Mutating a minibinder against an ArsR family regulator

The target is an ArsR family transcriptional regulator from Heliorestis, or possibly one domain of it. All structures and binding outcomes here are computed predictions; none comes from an assay.

Target sequence: MKDQELLQILRAVADESRLKILRTLEKRELCNCEITDVFSLRQSTVSHHLKILAEAHLITVRKEGKWNYYQLNHSTLEQLGPSLLQYVSAQIEEKPLCTREC

Starting design, an 80-residue minibinder: SMVIEVFRSMGLDELADEIADLLEEEFPDDALDIEFEFADMLFDIEEEKGGEATEEEEEAAIRAFLRLLAEKLKERREEG

The two are predicted to dock like this:
Amino acid sequence: MKDQELLQILRAVADESRLKILRTLEKRELCNCEITDVFSLRQSTVSHHLKILAEAHLITVRKEGKWNYYQLNHSTLEQLGPSLLQYVSAQIEEKPLCTREC
Amino acid sequence: SMVIEVFRSMGLDELADEIADLLEEEFPDDALDIEFEFADMLFDIEEEKGGEATEEEEEAAIRAFLRLLAEKLKERREEG
């Protein structure tokens, strides 16, 4: 996973409403109006959150006629934890900090 | 779809159905992104004021959206 992709995902999950949406989608597929009803949010706010989650590849969309059905993208979520740990564990060249000149 | 819901809330049910059919027929790969563009128009308004868009603001958003669709249709026909 590229660093920019990791950052995009981290920004997308850094919101209470988006985390709750992801948790609900883990249980079953939902359409926009079902999400609006569950969270008592304005439709524009729900669509805003769904856009962010879709752009981060955290959800996928199945189009059926006039309806968009959203589901959790398990592949992206499964990669997030390992990718964050790999980023944090990346080698950093150590410099000698203690020298005779100090 | 948020496009359908807003259009119907303003009594534009037949137009909502026509727009839904247009998006599927002319922009099958881009329909979701186009719907998100409309949602962003209203989201920006509602976030800035901290409340629901007025009927006048919804009408303005609908007009802006229809202009966007007309321009996309013009571009599509010129590509053929």

The binder's third helix supplies most of the interface. Along it, Leu32 rests on target Val61, Glu35 hydrogen-bonds to target Asn68, Phe36 lies against target Leu50 and Lys51, and Asp40 forms a salt bridge with that lysine. Further on, Phe43 covers target Ser44, Thr45 and His48, while Glu46 engages target Arg42 and Ser44. From the first helix, Met2 meets target Gln43 and Ser44. Binder Ile4, Arg8 and Asp17 surround Lys66 in a target loop, the aspartate pairing with its charge.

Each mutant is built on and compared with the parent sequence, meaning the best design so far.

1. Is it true that Ala39 to Gly with Phe43 to Tyr would leave binding unaffected? Result: No, predicted binding rises sharply. Binder position 39 only grazes target Ser44 and Ser47 either way, and Tyr43 covers target Ser44, Thr45 and His48 as phenylalanine did. A hydroxyl may suit this polar patch, and glycine may let the helix sit closer, but the unchanged contacts neither explain the gain nor separate the mutations. Both enter the parent sequence.

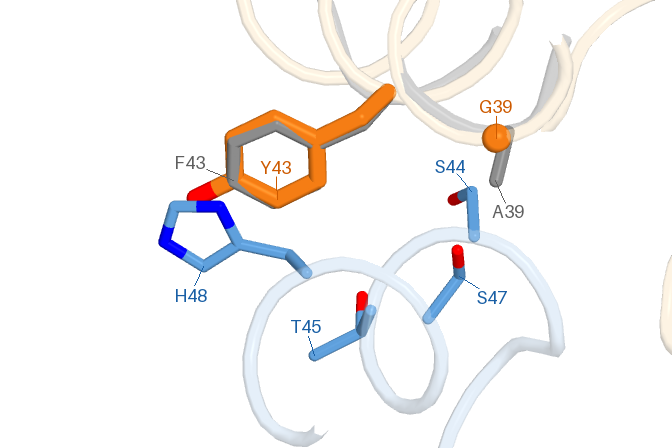
Phe43 to Tyr and Ala39 to Gly, old side chains in gray and new in orange, with target Ser44, Thr45, Ser47 and His48 in blue. Dashes in these pictures mark polar contacts in a single prediction; some don't hold up in repeat predictions, and the text doesn't count them.

2. Do Met2 to Asn and Gly39 to Tyr make the binder bind better? Result: No, it is predicted to bind far worse. Binder Asn2 gives up methionine's hold on target Gln43 and Ser44 and hydrogen-bonds to the backbone of target Lys66. Tyr39 presses against target Gln43 and Ser47, and binder Glu35 loses a salt bridge to target Lys63. Crowding by the ring, loss of the methionine, or both could be responsible. The parent sequence stays.

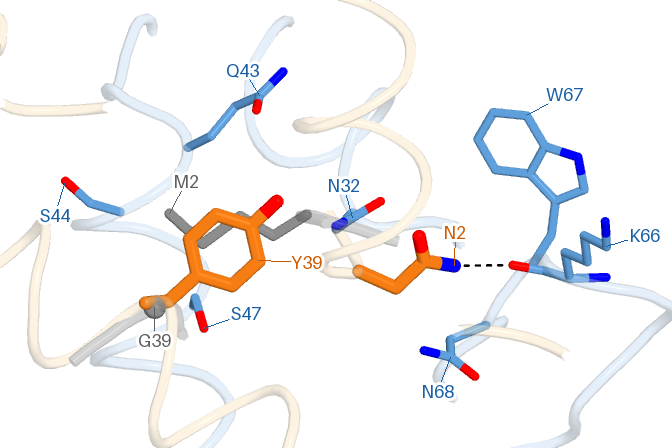
Met2 to Asn and Gly39 to Tyr, with target Gln43, Ser44, Ser47 and Lys66.

3. Is the effect of Asp40 to Glu on affinity positive, negative or null? Result: Positive, in the prediction. The binder trades its salt bridge with target Lys51 for a hydrogen bond to target His48, and the longer side chain lies along both residues. Binder Ser1 also gains a backbone hydrogen bond with target Lys66. The extra methylene probably gives the acid the reach to fit this helix face. Glu40 is carried forward.

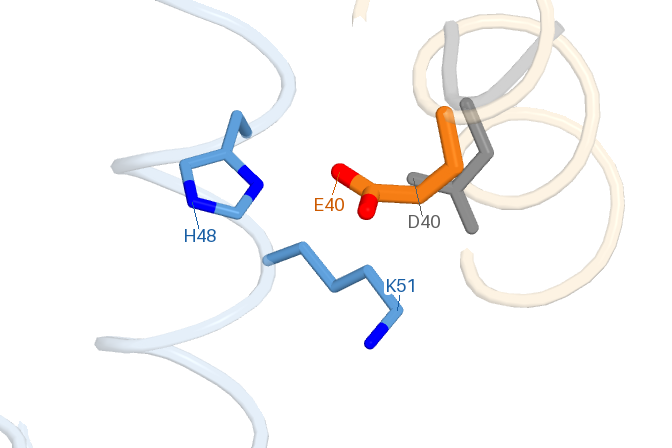
Asp40 to Glu, with target His48 and Lys51.

4. True or false: a mutant with Ser1 to Tyr and Ile4 to Tyr would outperform the parent sequence? Result: False, it is predicted to fall far short. Binder Tyr1 keeps the backbone bond to target Lys66 and leans on that residue and target Asn68, while Tyr4 meets target Lys66 and Trp67. However, binder Met2 slips off target Ser44, and Glu35 loses its salt bridge to target Lys63. The rings may displace better interactions, and neither is kept.

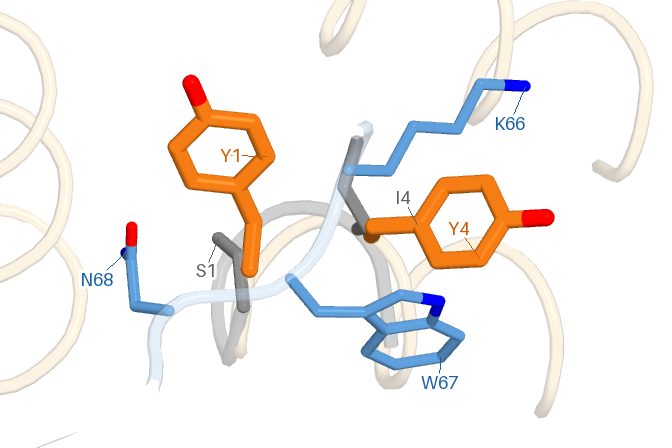
Ser1 to Tyr and Ile4 to Tyr, with target Lys66, Trp67 and Asn68.

5. Would Leu32 to Asn with Glu52 to Trp hurt binding? Result: Yes, the pair is predicted to hurt. Binder Asn32 still touches target Val61 and adds a hydrogen bond to target Tyr70. Trp52 settles against target Arg42, which glutamate only brushed, and the backbone bond from binder Ser1 disappears. An amide may be a poor neighbor for valine, or the arginine may favor an acid nearby. Both mutations are dropped.

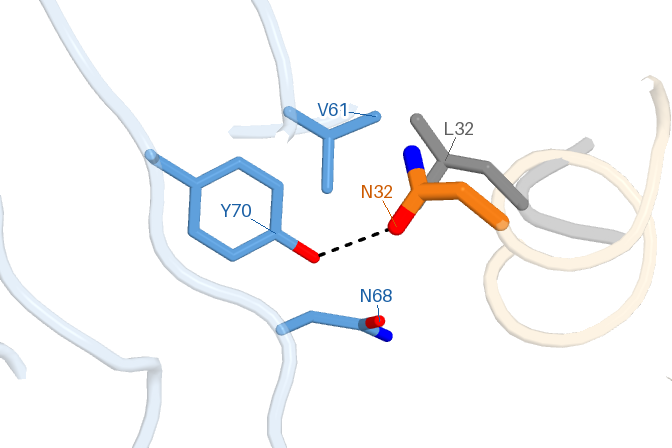
Leu32 to Asn, with target Val61, Asn68 and Tyr70.

6. If you tried Tyr43 to His with Glu46 to Gln, what would you anticipate? Result: A steep decline in predicted binding. The binder's smaller ring retains target His48 but no longer covers target Ser44 and Thr45. Gln46 keeps the hydrogen bond to target Ser44 and rests against target Arg42, but has no charge to offer it. Reduced coverage and weaker attraction are both plausible causes. The parent sequence stands.

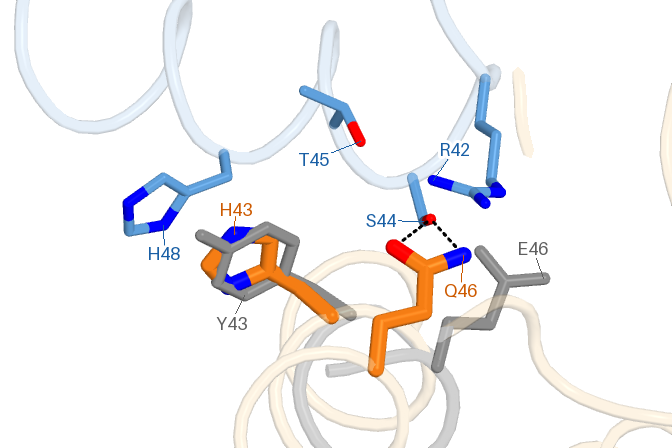
Tyr43 to His and Glu46 to Gln, with target Arg42, Ser44, Thr45 and His48.

7. Is it true that Glu35 to Gln would leave binding unaffected? Result: No, modelled binding drops. The binder's amide preserves the hydrogen bond to target Asn68 but cannot form the salt bridge with target Lys63, and the Ser1 backbone bond also goes. Since glutamine is nearly the same shape as glutamate, this lone mutation suggests that the charge matters. Glu35 remains.

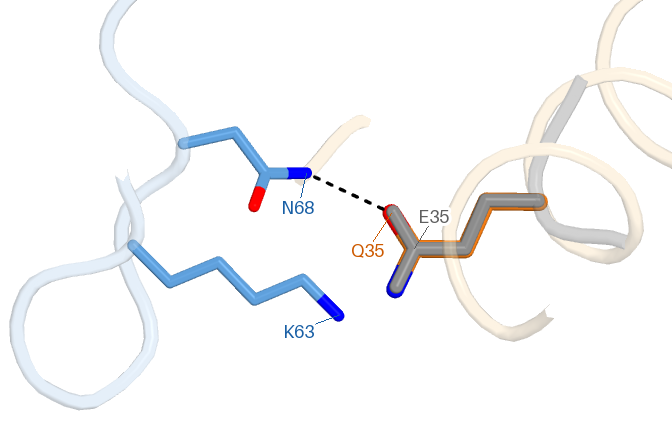
Glu35 to Gln, with target Lys63 and Asn68.

8. Do Glu5 to Asp and Leu42 to Phe improve binding? Result: No, it is expected to weaken. Binder Asp5 turns a glancing contact with target Gln43 into a snug one with a hydrogen bond, while Phe42, like leucine, hardly reaches target Ser44. Binder Ser1 and Ala20 both lose contact with target Lys66. The new bond evidently does not compensate, though the cause of the decline is unclear. Neither mutation is retained.

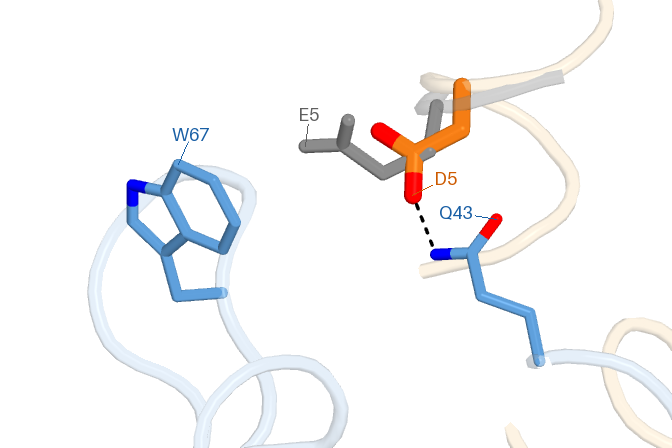
Glu5 to Asp, with target Gln43 and Trp67.

9. Is the effect of Asp17 to Trp with Leu42 to Tyr positive, negative or null? Result: Strongly negative for predicted affinity. Binder Trp17 lies against target Lys66 in place of a salt bridge, and Tyr42 makes fuller contact with target Ser44. Binder Asp21 takes over pairing with the lysine, and the Ser1 backbone bond is lost. Either large ring may disturb the fit in a way the substitute bridge cannot repair. The parent sequence is unchanged.

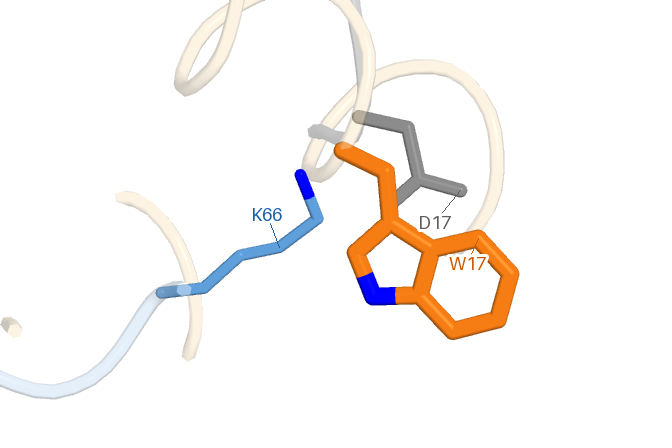
Asp17 to Trp, with target Lys66.

10. True or false: Ser1 to Val with Asp17 to Gln would beat the parent sequence? Result: False, the mutant is predicted to underperform. Binder Val1 nestles against target Trp67 and Asn68 but lacks the backbone bond to target Lys66. Gln17 scarcely reaches that lysine, where aspartate formed a salt bridge. Loosening the grip on this loop is a likely cost, though neither mutation can be singled out. Ser1 and Asp17 stay.

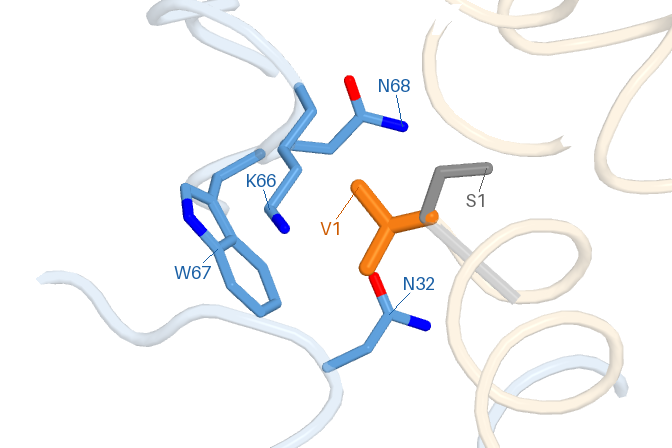
Ser1 to Val, with target Lys66, Trp67 and Asn68.

11. Would Met2 to Ser with Glu52 to Tyr hurt binding? Result: Yes, the prediction is weaker binding. Methionine lay against target Gln43 and Ser44, whereas the binder's short Ser2 only skims target Asn32, Gln43 and Ser47. Tyr52 rests on target Arg42, and the Ser1 backbone bond is again absent. Lost packing at position 2 may be the reason, but an aromatic at 52 also featured in mutant 5. Both mutations are set aside.

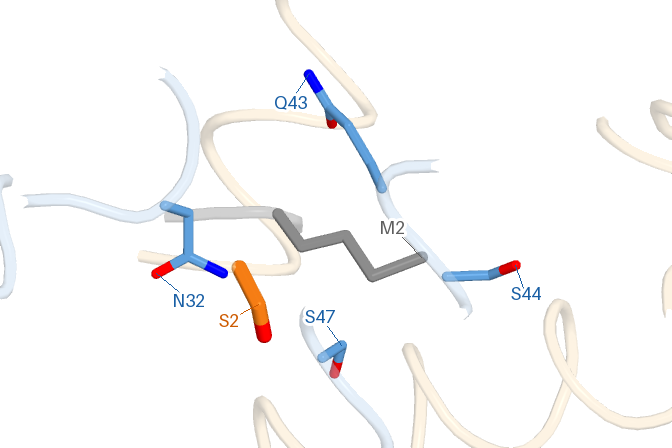
Met2 to Ser, with target Asn32, Gln43, Ser44 and Ser47.

12. What would you anticipate from Leu32 to Ile with Glu58 to Leu? Result: An improvement in predicted binding. Binder Ile32 keeps target Val61 and adds target Lys63. Binder Ala31 also closes in on that lysine, and Glu46 forms a salt bridge with target Arg42. Position 58, in the binder's fourth helix, has no lasting target contact before or after. The branched isoleucine may fit the target's strand better, though an indirect effect of Leu58 cannot be excluded. Both join the parent sequence.

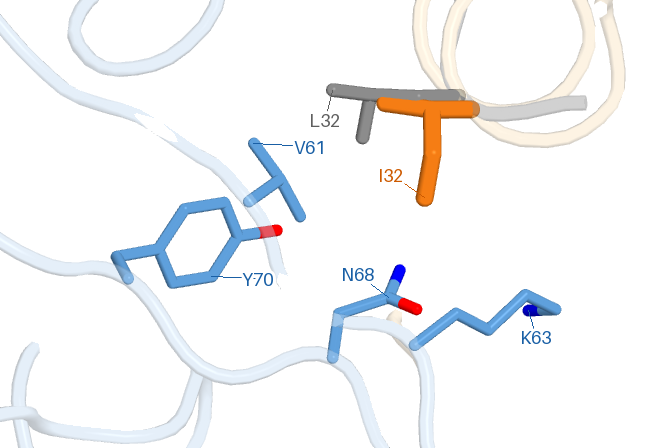
Leu32 to Ile, with target Val61, Lys63, Asn68 and Tyr70.

13. Is it true that Glu5 to Asn with Leu42 to Val would leave binding unaffected? Result: Yes, predicted binding is essentially the same. Binder Asn5 sits against target Gln43 and hydrogen-bonds to it, where glutamate only came close, and Val42 touches target Ser44 as leucine does. The Ser1 backbone bond is lost, so either it matters little or the new bond offsets it. The parent sequence is kept.

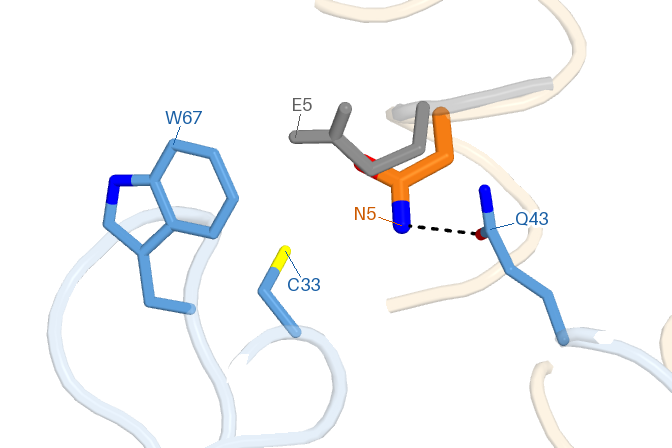
Glu5 to Asn, with target Cys33, Gln43 and Trp67.

14. Do Met2 to Asn and Tyr43 to Thr strengthen binding? Result: No, predicted binding is far worse, and the mutant cannot be placed reliably on the target. In the parent sequence, Met2 covers target Gln43, Ser44 and Ser47, and Tyr43 covers target Ser44, Thr45 and His48. Shrinking both presumably strips too much packing from this target helix, though there are no trustworthy new contacts to check. Neither mutation goes forward.

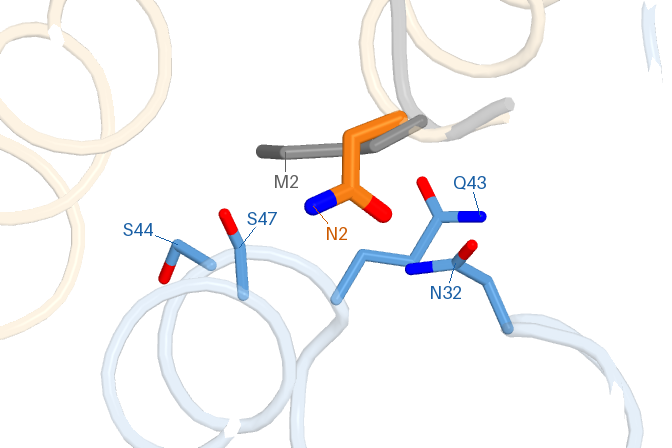
Met2 to Asn, laid onto the parent's pose, with target Asn32, Gln43, Ser44 and Ser47.

15. Is the effect of Ile4 to Met on affinity positive, negative or null? Result: Null, as computed. Either binder side chain rests against target Lys66, and the other contacts hold. The lysine's hydrocarbon stem seems to accept a branched or a straight nonpolar partner about equally. Ile4 stays.

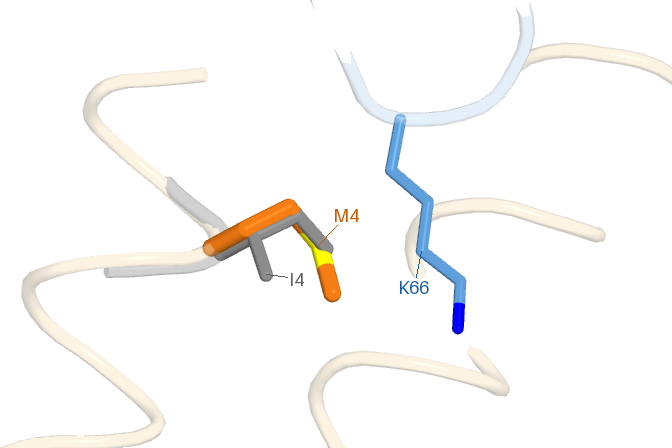
Ile4 to Met, with target Lys66.

16. True or false: Glu35 to Lys with Leu42 to Phe would outperform the parent sequence? Result: False, it is predicted to do far worse, with no dependable binding arrangement. Binder Glu35 had paired with target Lys63 and hydrogen-bonded to target Asn68, so lysine would put like charges together. That repulsion fits mutant 7, but Phe42, replacing the leucine beside target Ser44, may share the blame. Both are discarded.

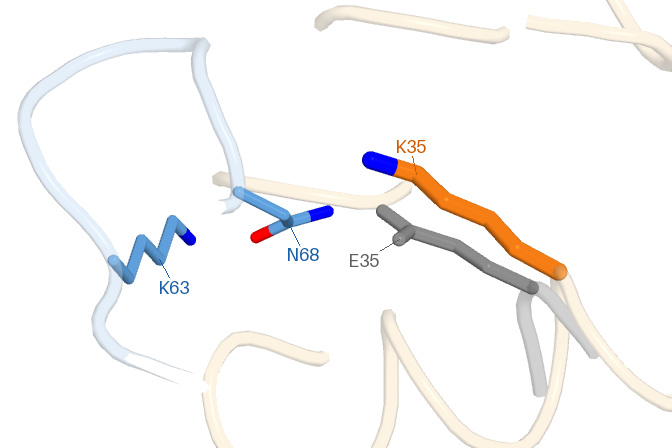
Glu35 to Lys, with target Lys63 and Asn68.

17. Would Ala31 to Leu with Glu35 to Tyr hurt binding? Result: Yes, severely in the prediction, which leaves the binder's placement uncertain. In the parent sequence both positions meet target Lys63, alanine by close contact and glutamate by a salt bridge. The mutant removes the charge and adds bulk at both, which may crowd the lysine while leaving it unpaired. Ala31 and Glu35 are retained.

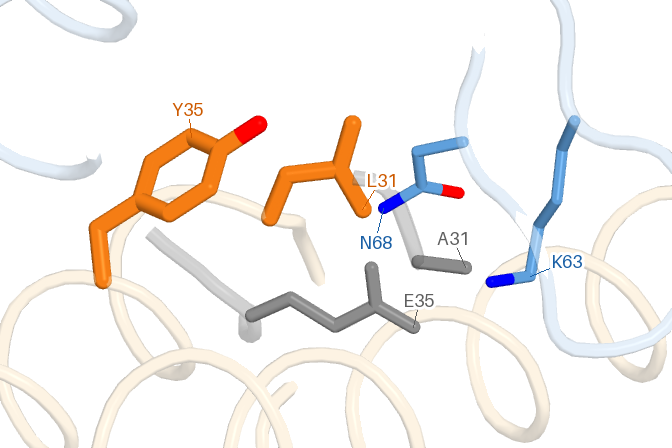
Glu35 to Tyr and Ala31 to Leu, laid onto the parent's pose, with target Lys63 and Asn68.

18. If you tried Phe36 to Met, what would you anticipate? Result: A decline in modelled binding. The binder's methionine keeps target Leu50 and Lys51 but exchanges target Ala54 for Tyr70. A flexible chain probably fills this largely nonpolar patch less well than a flat, rigid ring. Phe36 stays.

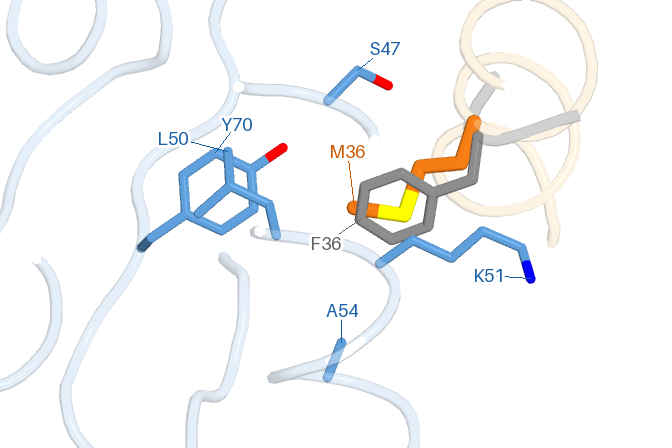
Phe36 to Met, with target Leu50, Lys51, Ala54 and Tyr70.

19. Is it true that Phe36 to Tyr would leave binding unaffected? Result: No, predicted binding drops. The binder's ring still meets target Leu50, Lys51 and Ala54, so the contacts alone do not explain it. The added hydroxyl may be shielded from water without finding a partner. The parent sequence keeps its phenylalanine.

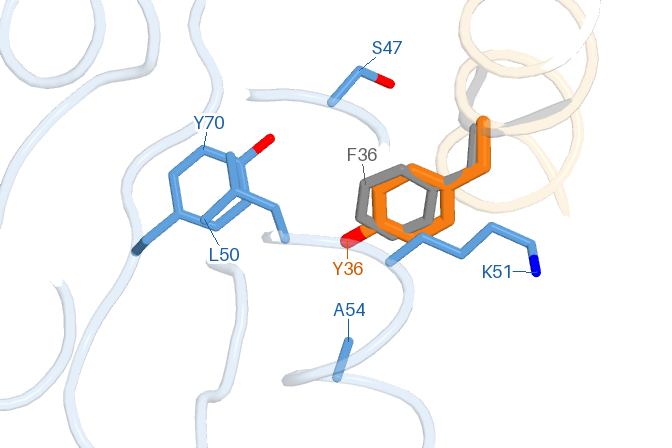
Phe36 to Tyr, with target Leu50, Lys51 and Ala54.

The best design overall is mutant 12, carrying Leu32 to Ile, Ala39 to Gly, Asp40 to Glu, Phe43 to Tyr and Glu58 to Leu. It is predicted to bind far better than the starting design, with a confidently modelled interface.

Final design: SMVIEVFRSMGLDELADEIADLLEEEFPDDAIDIEFEFGEMLYDIEEEKGGEATEEELEAAIRAFLRLLAEKLKERREEG

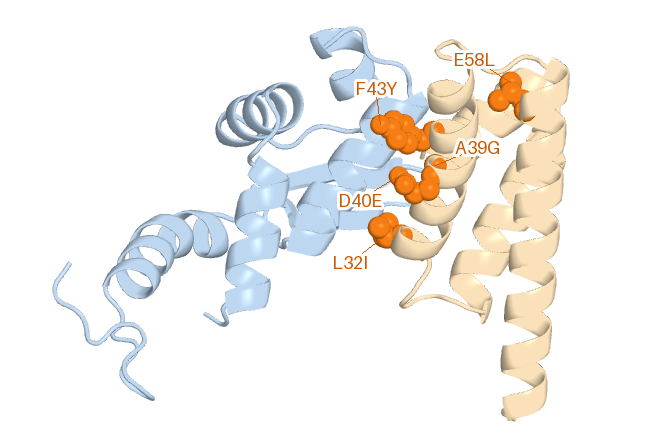
The final complex, target in pale blue and binder in pale orange, with side chains that differ from the start as orange spheres.

What does this target want from a binder? The predictions favor a third helix that combines close packing with well-placed acids. Single mutations give the clearest evidence: glutamate at binder position 35 for target Lys63 and Asn68, phenylalanine at 36 for target Leu50, Lys51 and Ala54, and glutamate at 40 for target His48 and Lys51.

Paired mutations point less firmly to isoleucine at binder position 32 beside target Val61, small residues at 31 and 39, and tyrosine at 43 over target Ser44, Thr45 and His48. They also favor keeping binder Met2 against target Gln43, Ser44 and Ser47, and Asp17 opposite target Lys66. In the final model, binder Glu46 and Glu47 pair with target Arg42, with Glu52 alongside. Position 4 accepts isoleucine or methionine.

The predictions argue against removing the charge at binder position 35, shrinking 2 or 43, and replacing Phe36 with even a close relative. Mutants that add aromatic bulk at 1, 4, 17, 39, 42 or 52 all fare worse in predicted binding, though each carries a second mutation. An extra contact or hydrogen bond often fails to pay when existing packing or charge pairing is lost.